Designing a minibinder for a Cucurbita pathogenesis-related protein

The binder covers a strand of its target and the loops and helical patches around it, a surface that mixes backbone hydrogen-bonding groups with nonpolar and charged side chains. The target is the basic form of pathogenesis-related protein 1-like, from Cucurbita.

Target sequence: MATFIFLLALIKAQNTPGDYLALHNRARAEVSVGPMQWSNTVAVYAQAYEEKRKGDCAMIHSTGPYGENITAGYYPEFFRADAVKLWANEKPLYDHAYNKCVGGKCGHYTQMVWRSSVRLGCARMPCKANSQFVVCNYDPPSNYIGEKPYDSWVV

Starting sequence of the 75-residue binder: RLIYSSPYRYDRGRKDPNEPPLATLIVTVTEPDDVPEALAHIRTYRRNARPGSAVELRVASDEILRRLLDGLAAQ

Computed backbone of the complex, before any changes:
């Protein structure tokens, strides 16, 4: 009897709310900002946008009603947690007193810790061989130019 | 390693909510062999980005930077 195990190579659905939320809420807790909650509505939007990008991995923002962080990674180990860690690692570049990025861009981090954004939805999809496209959307929208992501009275 | 990232920035004075936002493309390139693919992505971004959007390059060596700058100037 031949056993037929195939391999599957199902690319694991990497769209788990817990991974995205845990990293966002860890970054928010570090600055005493309340946690986000997962939103299936926002996640459906993020997943629909992934479909538009799967042929090209193009770094084009959607034009919908949400804040948005996007990353494309070009290697097989790229997971959604890797994208969110790259965003969170911008924290040392953010100068809260002057509301400026110093030494590089920090807009992914400011989006993650934006106090009034309270609903998160993310998606990840392969978009070319060995490339992954990760998008997170934030509701209400945020990252307004000239505004601080959180109040200065936090530690 | 080849990574591209872009955060979304809102302008409250924007009159057309369907206009793309200002953005910055951050491109990380750590291997010389990734330069052609990086150039293609940067060109696509520039064709679609709102005027005033920026590109920030994060590279592992001066050689990678020089090849990227040369490729962008050849446009």
């Amino acid at each position: 009897m031949a056993t037929f195990i195939f391999l599957l190579a199902l690319i694991k659905a990497q769209n788990t709310p817990g991974d995205y939320l845990a990293l966002h809420n860890r970054a928010r807790a570090e600055v005493s900002v309340g946690p986000m909650q997962w939103s299936n509505t926002v996640a459906v939007y993020a997943q629909a946008y992934e479909e538009k990008r799967k042929g090209d991995c193009a770094m084009i923002h959607s034009t919908g009603p949400y804040g948005e962080n996007i990353t494309a990674g070009y290697y097989p180990e790229f997971f959604r947690a890797d994208a969110v860690k790259l965003w969170a690692n911008e924290k040392p570049l953010y100068d809260h007193a002057y509301n400026k990025c110093v030494g590089g861009k920090c807009g992914h981090y400011t989006q993650m810790v934006w106090r009034s954004s309270v609903r998160l939805g993310c998606a990840r999809m392969p978009c070319k061989a060995n490339s992954q496209f990760v998008v997170c959307n934030y509701d209400p929208p945020s990252n307004y130019i000239g505004e601080k992501p959180y109040d200065s009275w936090v530690v | 390693r080849l990574i591209y990232s872009s955060p979304y920035r809102y302008d409250r004075g924007r009159k057309d909510p369907n206009e793309p936002p200002l953005a910055t493309l951050i491109v990380t390139v750590t291997e010389p062999d990734d330069v052609p693919e990086a150039l293609a992505h940067i060109r696509t971004y520039r064709r679609n980005a709102r005027p005033g959007s920026a590109v920030e390059l994060r590279v592992a060596s001066d050689e990678i930077l020089r090849r990227l700058l040369d490729g962008l100037a050849a446009q």

All structures and outcomes here are computed predictions, untested by experiment. Each candidate mutates the parent sequence, meaning the best binder so far, and only an improvement replaces that parent.

Problem 1. What does Arg12→Gln do to the predicted strength of the complex?

Solution. Nothing notable, so Arg12 stays. This loop arginine lies against target Tyr144 and forms a salt bridge with target Glu147, whereas glutamine only grazes target Ile145. The salt bridge appears dispensable.

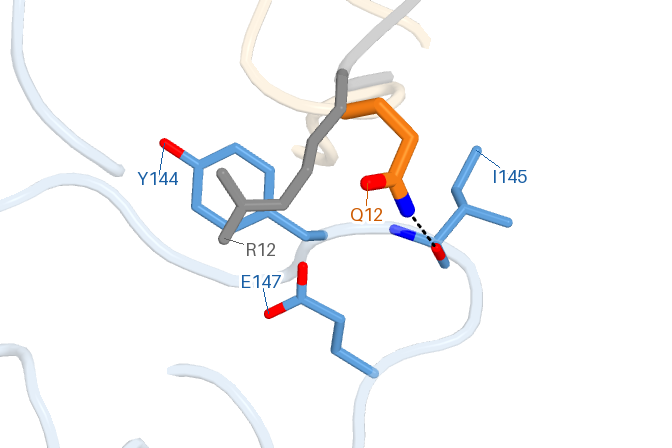
Arg12→Gln, with the old side chain gray, the new one orange, and target Tyr144, Ile145 and Glu147 blue. These views use one predicted model apiece and draw its polar contacts as dashes; the text follows the consensus of the predictions, so the two can differ.

Problem 2. What is the net effect on predicted binding of Tyr45→Phe?

Solution. A net gain, and Phe45 is carried forward. Either ring, on the binder's first helix, only brushes target Met59, but binder Thr44 now meets target Ile60. Removing the hydroxyl may help the helix settle against this nonpolar patch.

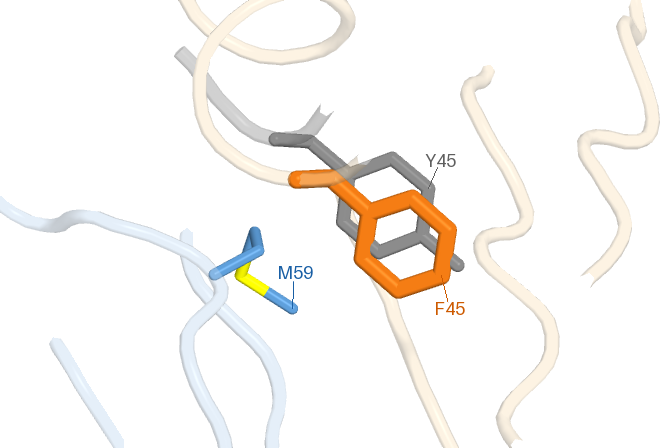
Tyr45→Phe beside target Met59.

Problem 3. Is the effect of Tyr8→Thr on computed affinity positive, negative, or null?

Solution. Strongly positive, and Thr8 joins the parent sequence. This loop residue keeps its backbone hydrogen bonds to target Glu68 and Asn143, while its new side chain bonds to the Glu68 backbone. Threonine holds a hydroxyl close to the main chain, which probably suits such close pairing. Elsewhere, binder Phe45 settles onto target Met59, although binder Pro7 and Leu22 each give up a contact.

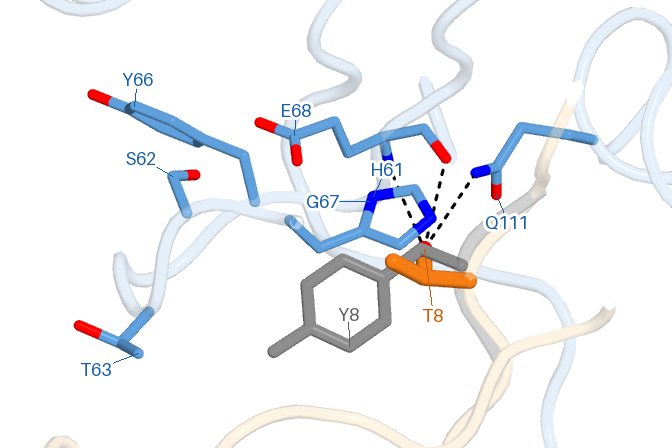
Tyr8→Thr among target His61, Gly67, Glu68 and Gln111.

Problem 4. If we make Phe45→Ile, do we lose predicted affinity?

Solution. Yes, it falls sharply. Both side chains rest against target Met59, so the contacts do not explain the loss. A flat ring may fit here better than branched isoleucine.

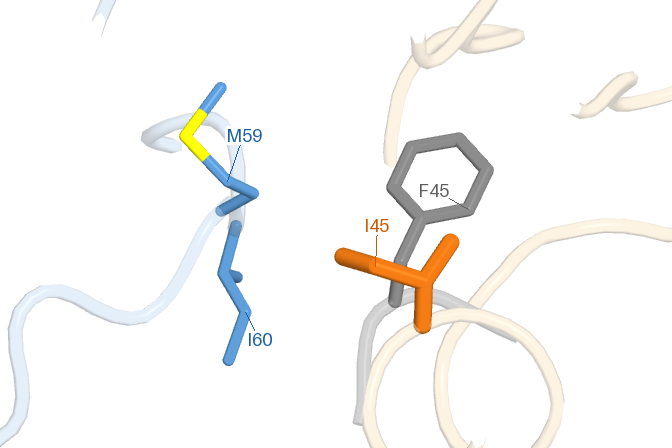
Phe45→Ile near target Met59 and Ile60.

Problem 5. Does Arg12→Trp weaken or strengthen modelled binding?

Solution. It weakens it. Tryptophan keeps contact with target Tyr144 and replaces the salt bridge to target Glu147 with a hydrogen bond. Since glutamine gives up that bridge harmlessly, the bulky ring is a likelier cause than the missing charge.

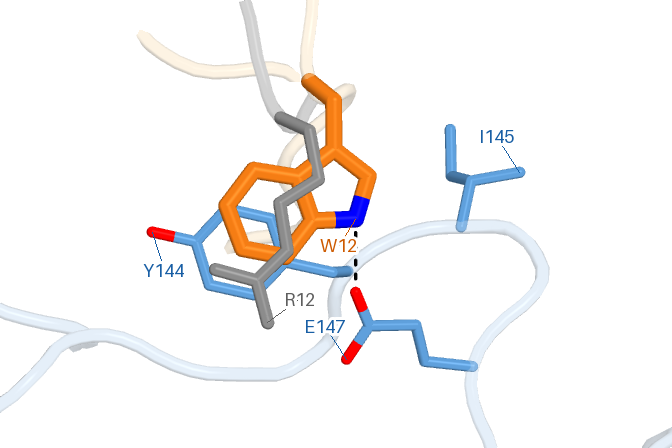
Arg12→Trp with target Tyr144, Ile145 and Glu147.

Problem 6. What do Ser6→Trp and Ile26→Tyr together do to the computed strength of the complex?

Solution. They weaken it greatly, and the binder can no longer be placed reliably. In the parent, Ser6 on the first strand hydrogen-bonds to target His61, Ile70 and His108, while Ile26 on the second leans on target Lys105. Tryptophan may crowd the serine's site, but this candidate cannot separate the mutations.

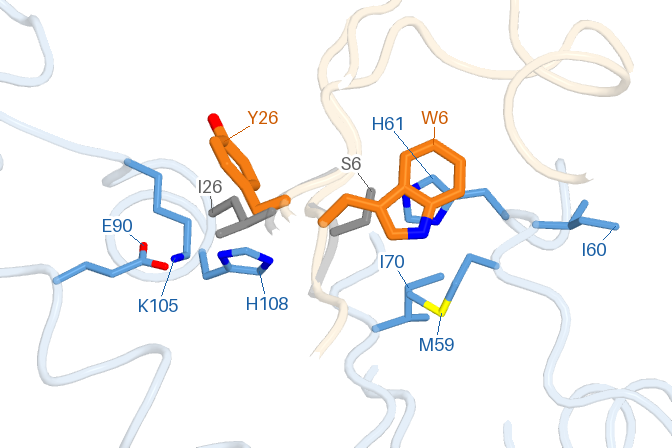
Ser6→Trp and Ile26→Tyr with target His61, Ile70, Lys105 and His108.

Problem 7. What is the net effect on expected binding of Leu2→Tyr with Ser5→Pro?

Solution. A large net loss, with no dependable placement of the binder. In the parent's first strand, Leu2 skims target Ala72, Gly73 and Tyr74, and Ser5 hydrogen-bonds to target Thr71. Proline lacks both a hydroxyl and a backbone amide hydrogen and could disrupt the strand, though the tyrosine may contribute too.

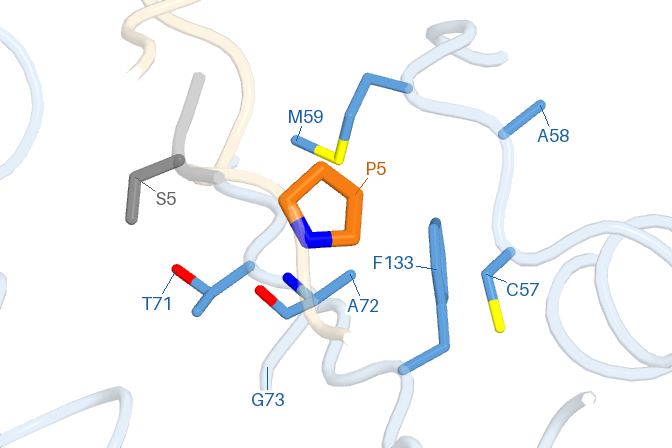
Ser5→Pro, laid onto the earlier design's pose, near target Met59, Thr71 and Ala72.

Problem 8. Is the effect of Asp11→Leu with Asn18→Thr on predicted affinity positive, negative, or null?

Solution. Negative. Leucine makes fuller contact with target Ile145 than aspartate does, while binder position 18 stays at the fringe of target Thr63. These loop contacts offer no clear reason for the decline.

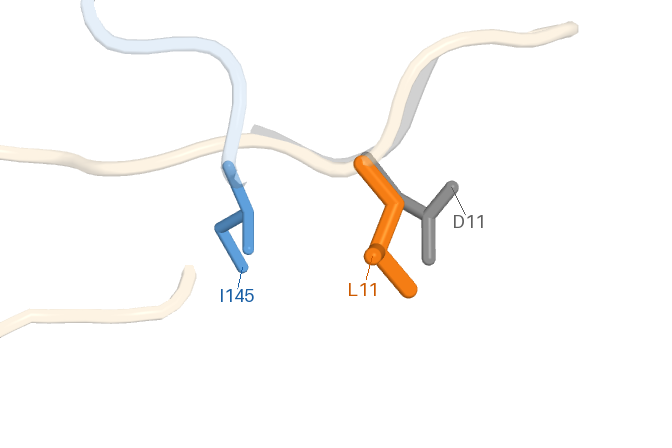
Asp11→Leu beside target Ile145.

Problem 9. If we make Glu56→Gln, do we lose modelled affinity?

Solution. No, it is kept. On the binder's third strand, either residue touches target Lys105 and hydrogen-bonds to its backbone, so the negative charge seems unnecessary. The parent keeps Glu56.

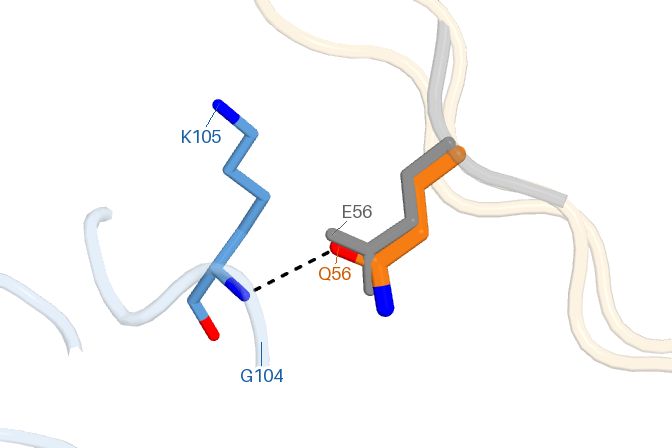
Glu56→Gln beside target Gly104 and Lys105.

Problem 10. Does Pro21→Ser weaken or strengthen predicted binding?

Solution. It weakens it severely. The proline ring sits against target His61, which serine hardly reaches. Proline also restricts the backbone, so the mutation may both remove a contact and loosen this binder loop.

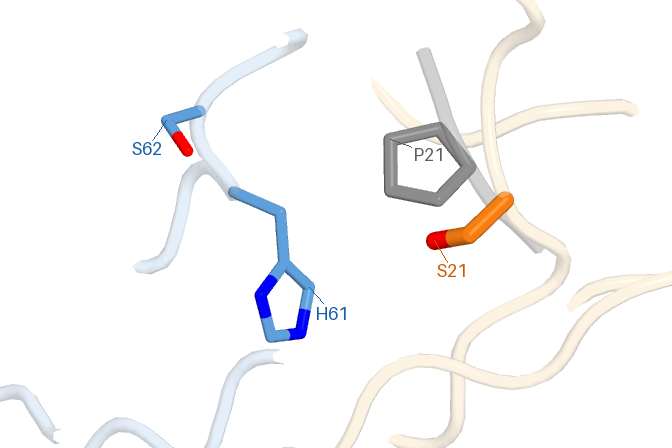
Pro21→Ser near target His61 and Ser62.

Problem 11. What do Tyr4→Val and Tyr10→His do to the expected strength of the complex?

Solution. They strengthen it, and both enter the parent sequence. Valine, a good strand former, preserves contact with target Met59 and backbone pairing with target Ala72. In the following loop, histidine trades a hydrogen bond to the backbone of target Tyr66 for one to that of Ser142, while staying against target Pro141 and Tyr144. Neither mutation is tested alone, so the gain belongs to the pair.

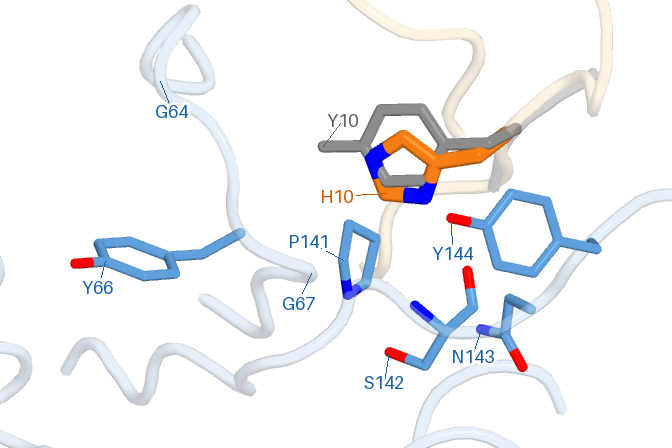
Tyr10→His among target Tyr66, Pro141, Ser142 and Tyr144.

Problem 12. What is the net effect on computed binding of Ser6→Tyr?

Solution. A large net loss. The backbone hydrogen bonds survive and the ring reaches target Met59, but binder His10, Pro21 and Glu56 lose contact with target Pro141, His61 and Gly104, respectively. Making room for the ring seems to displace other parts of the binder.

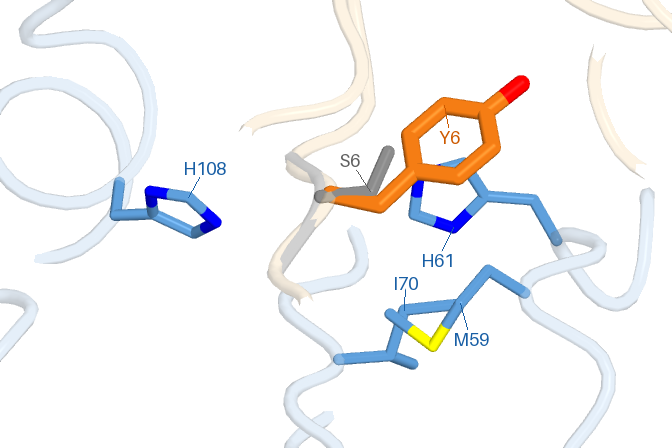
Ser6→Tyr among target Met59, His61, Ile70 and His108.

Problem 13. Is the effect of Ser6→Gln on predicted affinity positive, negative, or null?

Solution. Strongly negative. Glutamine retains the hydrogen bond to target His61 and adds one to the backbone of target Met59. However, binder Ser5 loses its bond to target Thr71, and binder His10 and Thr44 part from target Pro141 and Ile60. Even a polar replacement fares badly, which points to a size limit.

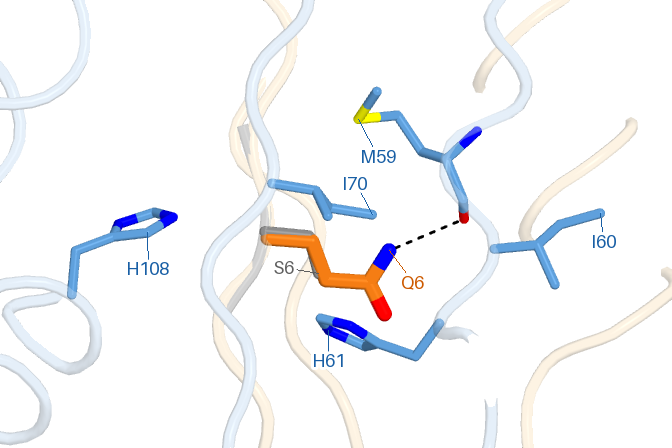
Ser6→Gln among target Met59, Ile60, His61 and Ile70.

Problem 14. If we make Ala73→Glu, do we lose computed affinity?

Solution. No, it holds. Neither residue, on the binder's second helix, makes lasting contact with the target, which probably explains the tolerance. The parent keeps alanine.

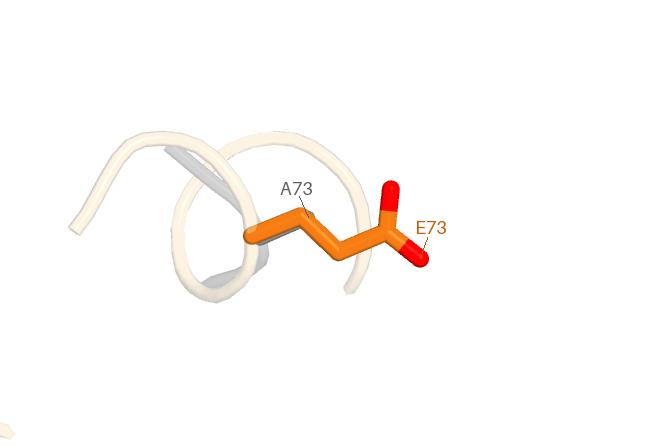
Ala73→Glu, with no target residue close enough to draw.

Problem 15. Does Val4→Phe weaken or strengthen modelled binding?

Solution. Neither; it is steady, and Val4 stays. Phenylalanine keeps the contacts with target Met59 and Ala72 and also reaches target Tyr74, while binder Ser5 sits less closely against target Thr71. Position 4 seems to have room for a ring without needing one.

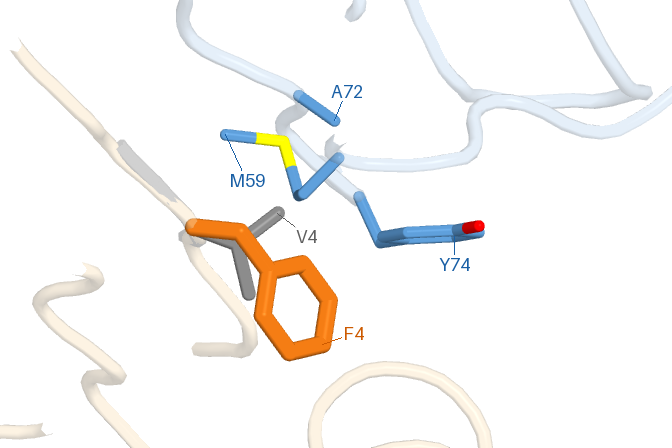
Val4→Phe with target Met59, Ala72 and Tyr74.

Problem 16. What do Pro7→Asp and Ile26→Phe do to the predicted strength of the complex?

Solution. They weaken it. Binder position 7 still meets target Gly107 and His108, and position 26 still meets target Lys105. Elsewhere, binder Ile3 leaves target Leu86, and binder Ser6 and His10 lose hydrogen bonds to target His61 and Ser142. Burying a charge could be costly, but the phenylalanine may also be responsible.

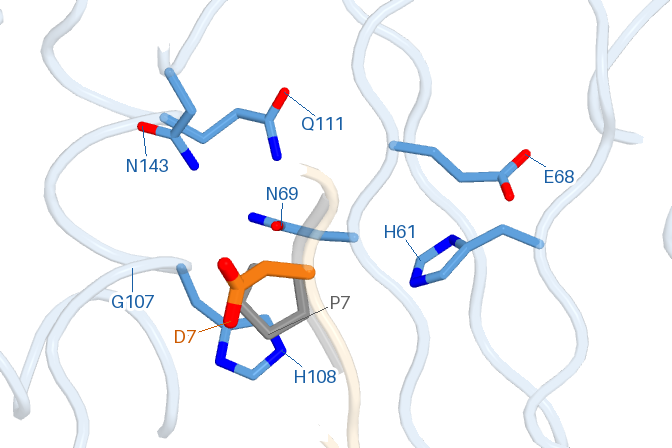
Pro7→Asp near target Glu68, Gly107 and His108.

Problem 17. What is the net effect on expected binding of Pro7→Ser?

Solution. No net effect, so Pro7 stays. Serine remains against target Gly107 and His108 and gains a backbone hydrogen bond to the latter, while the backbone of binder Ser6 loses one to target His61. This strand position apparently does not require proline's ring.

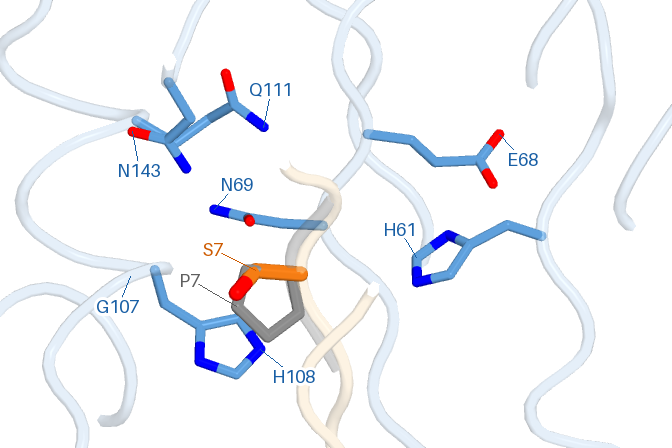
Pro7→Ser near target His61, Gly107 and His108.

Problem 18. Is the effect of Arg9→Asp on computed affinity positive, negative, or null?

Solution. Null, and Arg9 stays. Both loop residues lie against target Ile145 and neither forms a salt bridge with the target, so charge seems to matter little here.

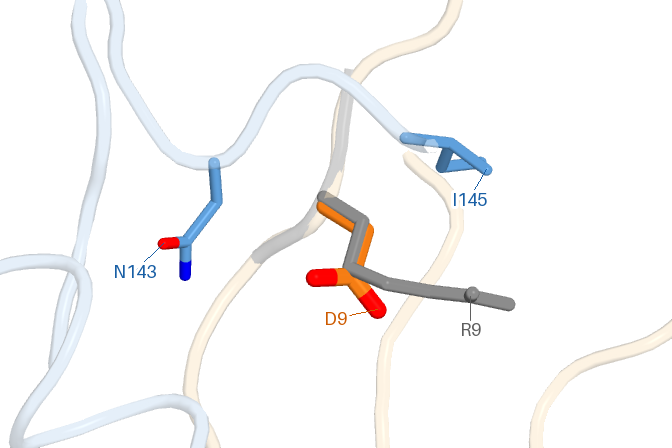
Arg9→Asp beside target Asn143 and Ile145.

Problem 19. If we make His41→Val, do we lose predicted affinity?

Solution. No, it is kept, and the parent is unchanged. On the first helix, histidine touches target Cys57 and hydrogen-bonds to target Tyr74. Valine instead makes nonpolar contact with target Met59 and Tyr74, perhaps an even exchange.

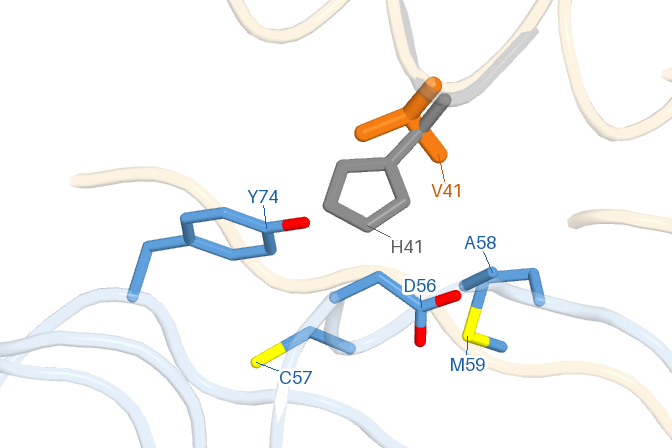
His41→Val near target Cys57, Met59 and Tyr74.

The best design overall is candidate 11, which carries Tyr4→Val, Tyr8→Thr, Tyr10→His and Tyr45→Phe. It ranks far above the start in the predictions, and its interface is modelled with confidence.

Final sequence: RLIVSSPTRHDRGRKDPNEPPLATLIVTVTEPDDVPEALAHIRTFRRNARPGSAVELRVASDEILRRLLDGLAAQ

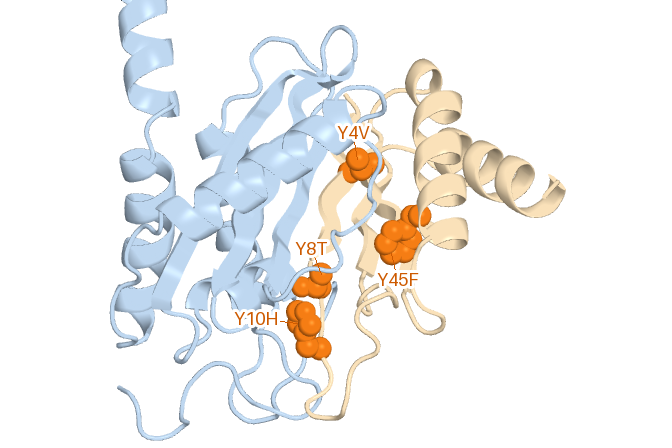
The final complex, with the target pale blue, the binder pale orange, and side chains that differ from the start as orange spheres.

The predictions favor a binder whose first strand and following loop pair, backbone to backbone, with target Tyr74, Ala72, Ile70, Glu68, Asn143 and Ile145. Along that stretch they favor a small serine at binder position 6, threonine at 8 with its hydroxyl reaching the target backbone, and Val4 together with His10. Supporting it are binder Pro21 against target His61 and binder Phe45 against target Met59.

The predictions tolerate charge changes at binder positions 9, 12, 56 and 73, as well as phenylalanine at 4, serine at 7 and valine at 41. They disfavor larger side chains at 6, tryptophan at 12, serine at 21 and isoleucine at 45. Proline at 5 and aspartate at 7 also deserve caution, although each is tested only alongside another mutation.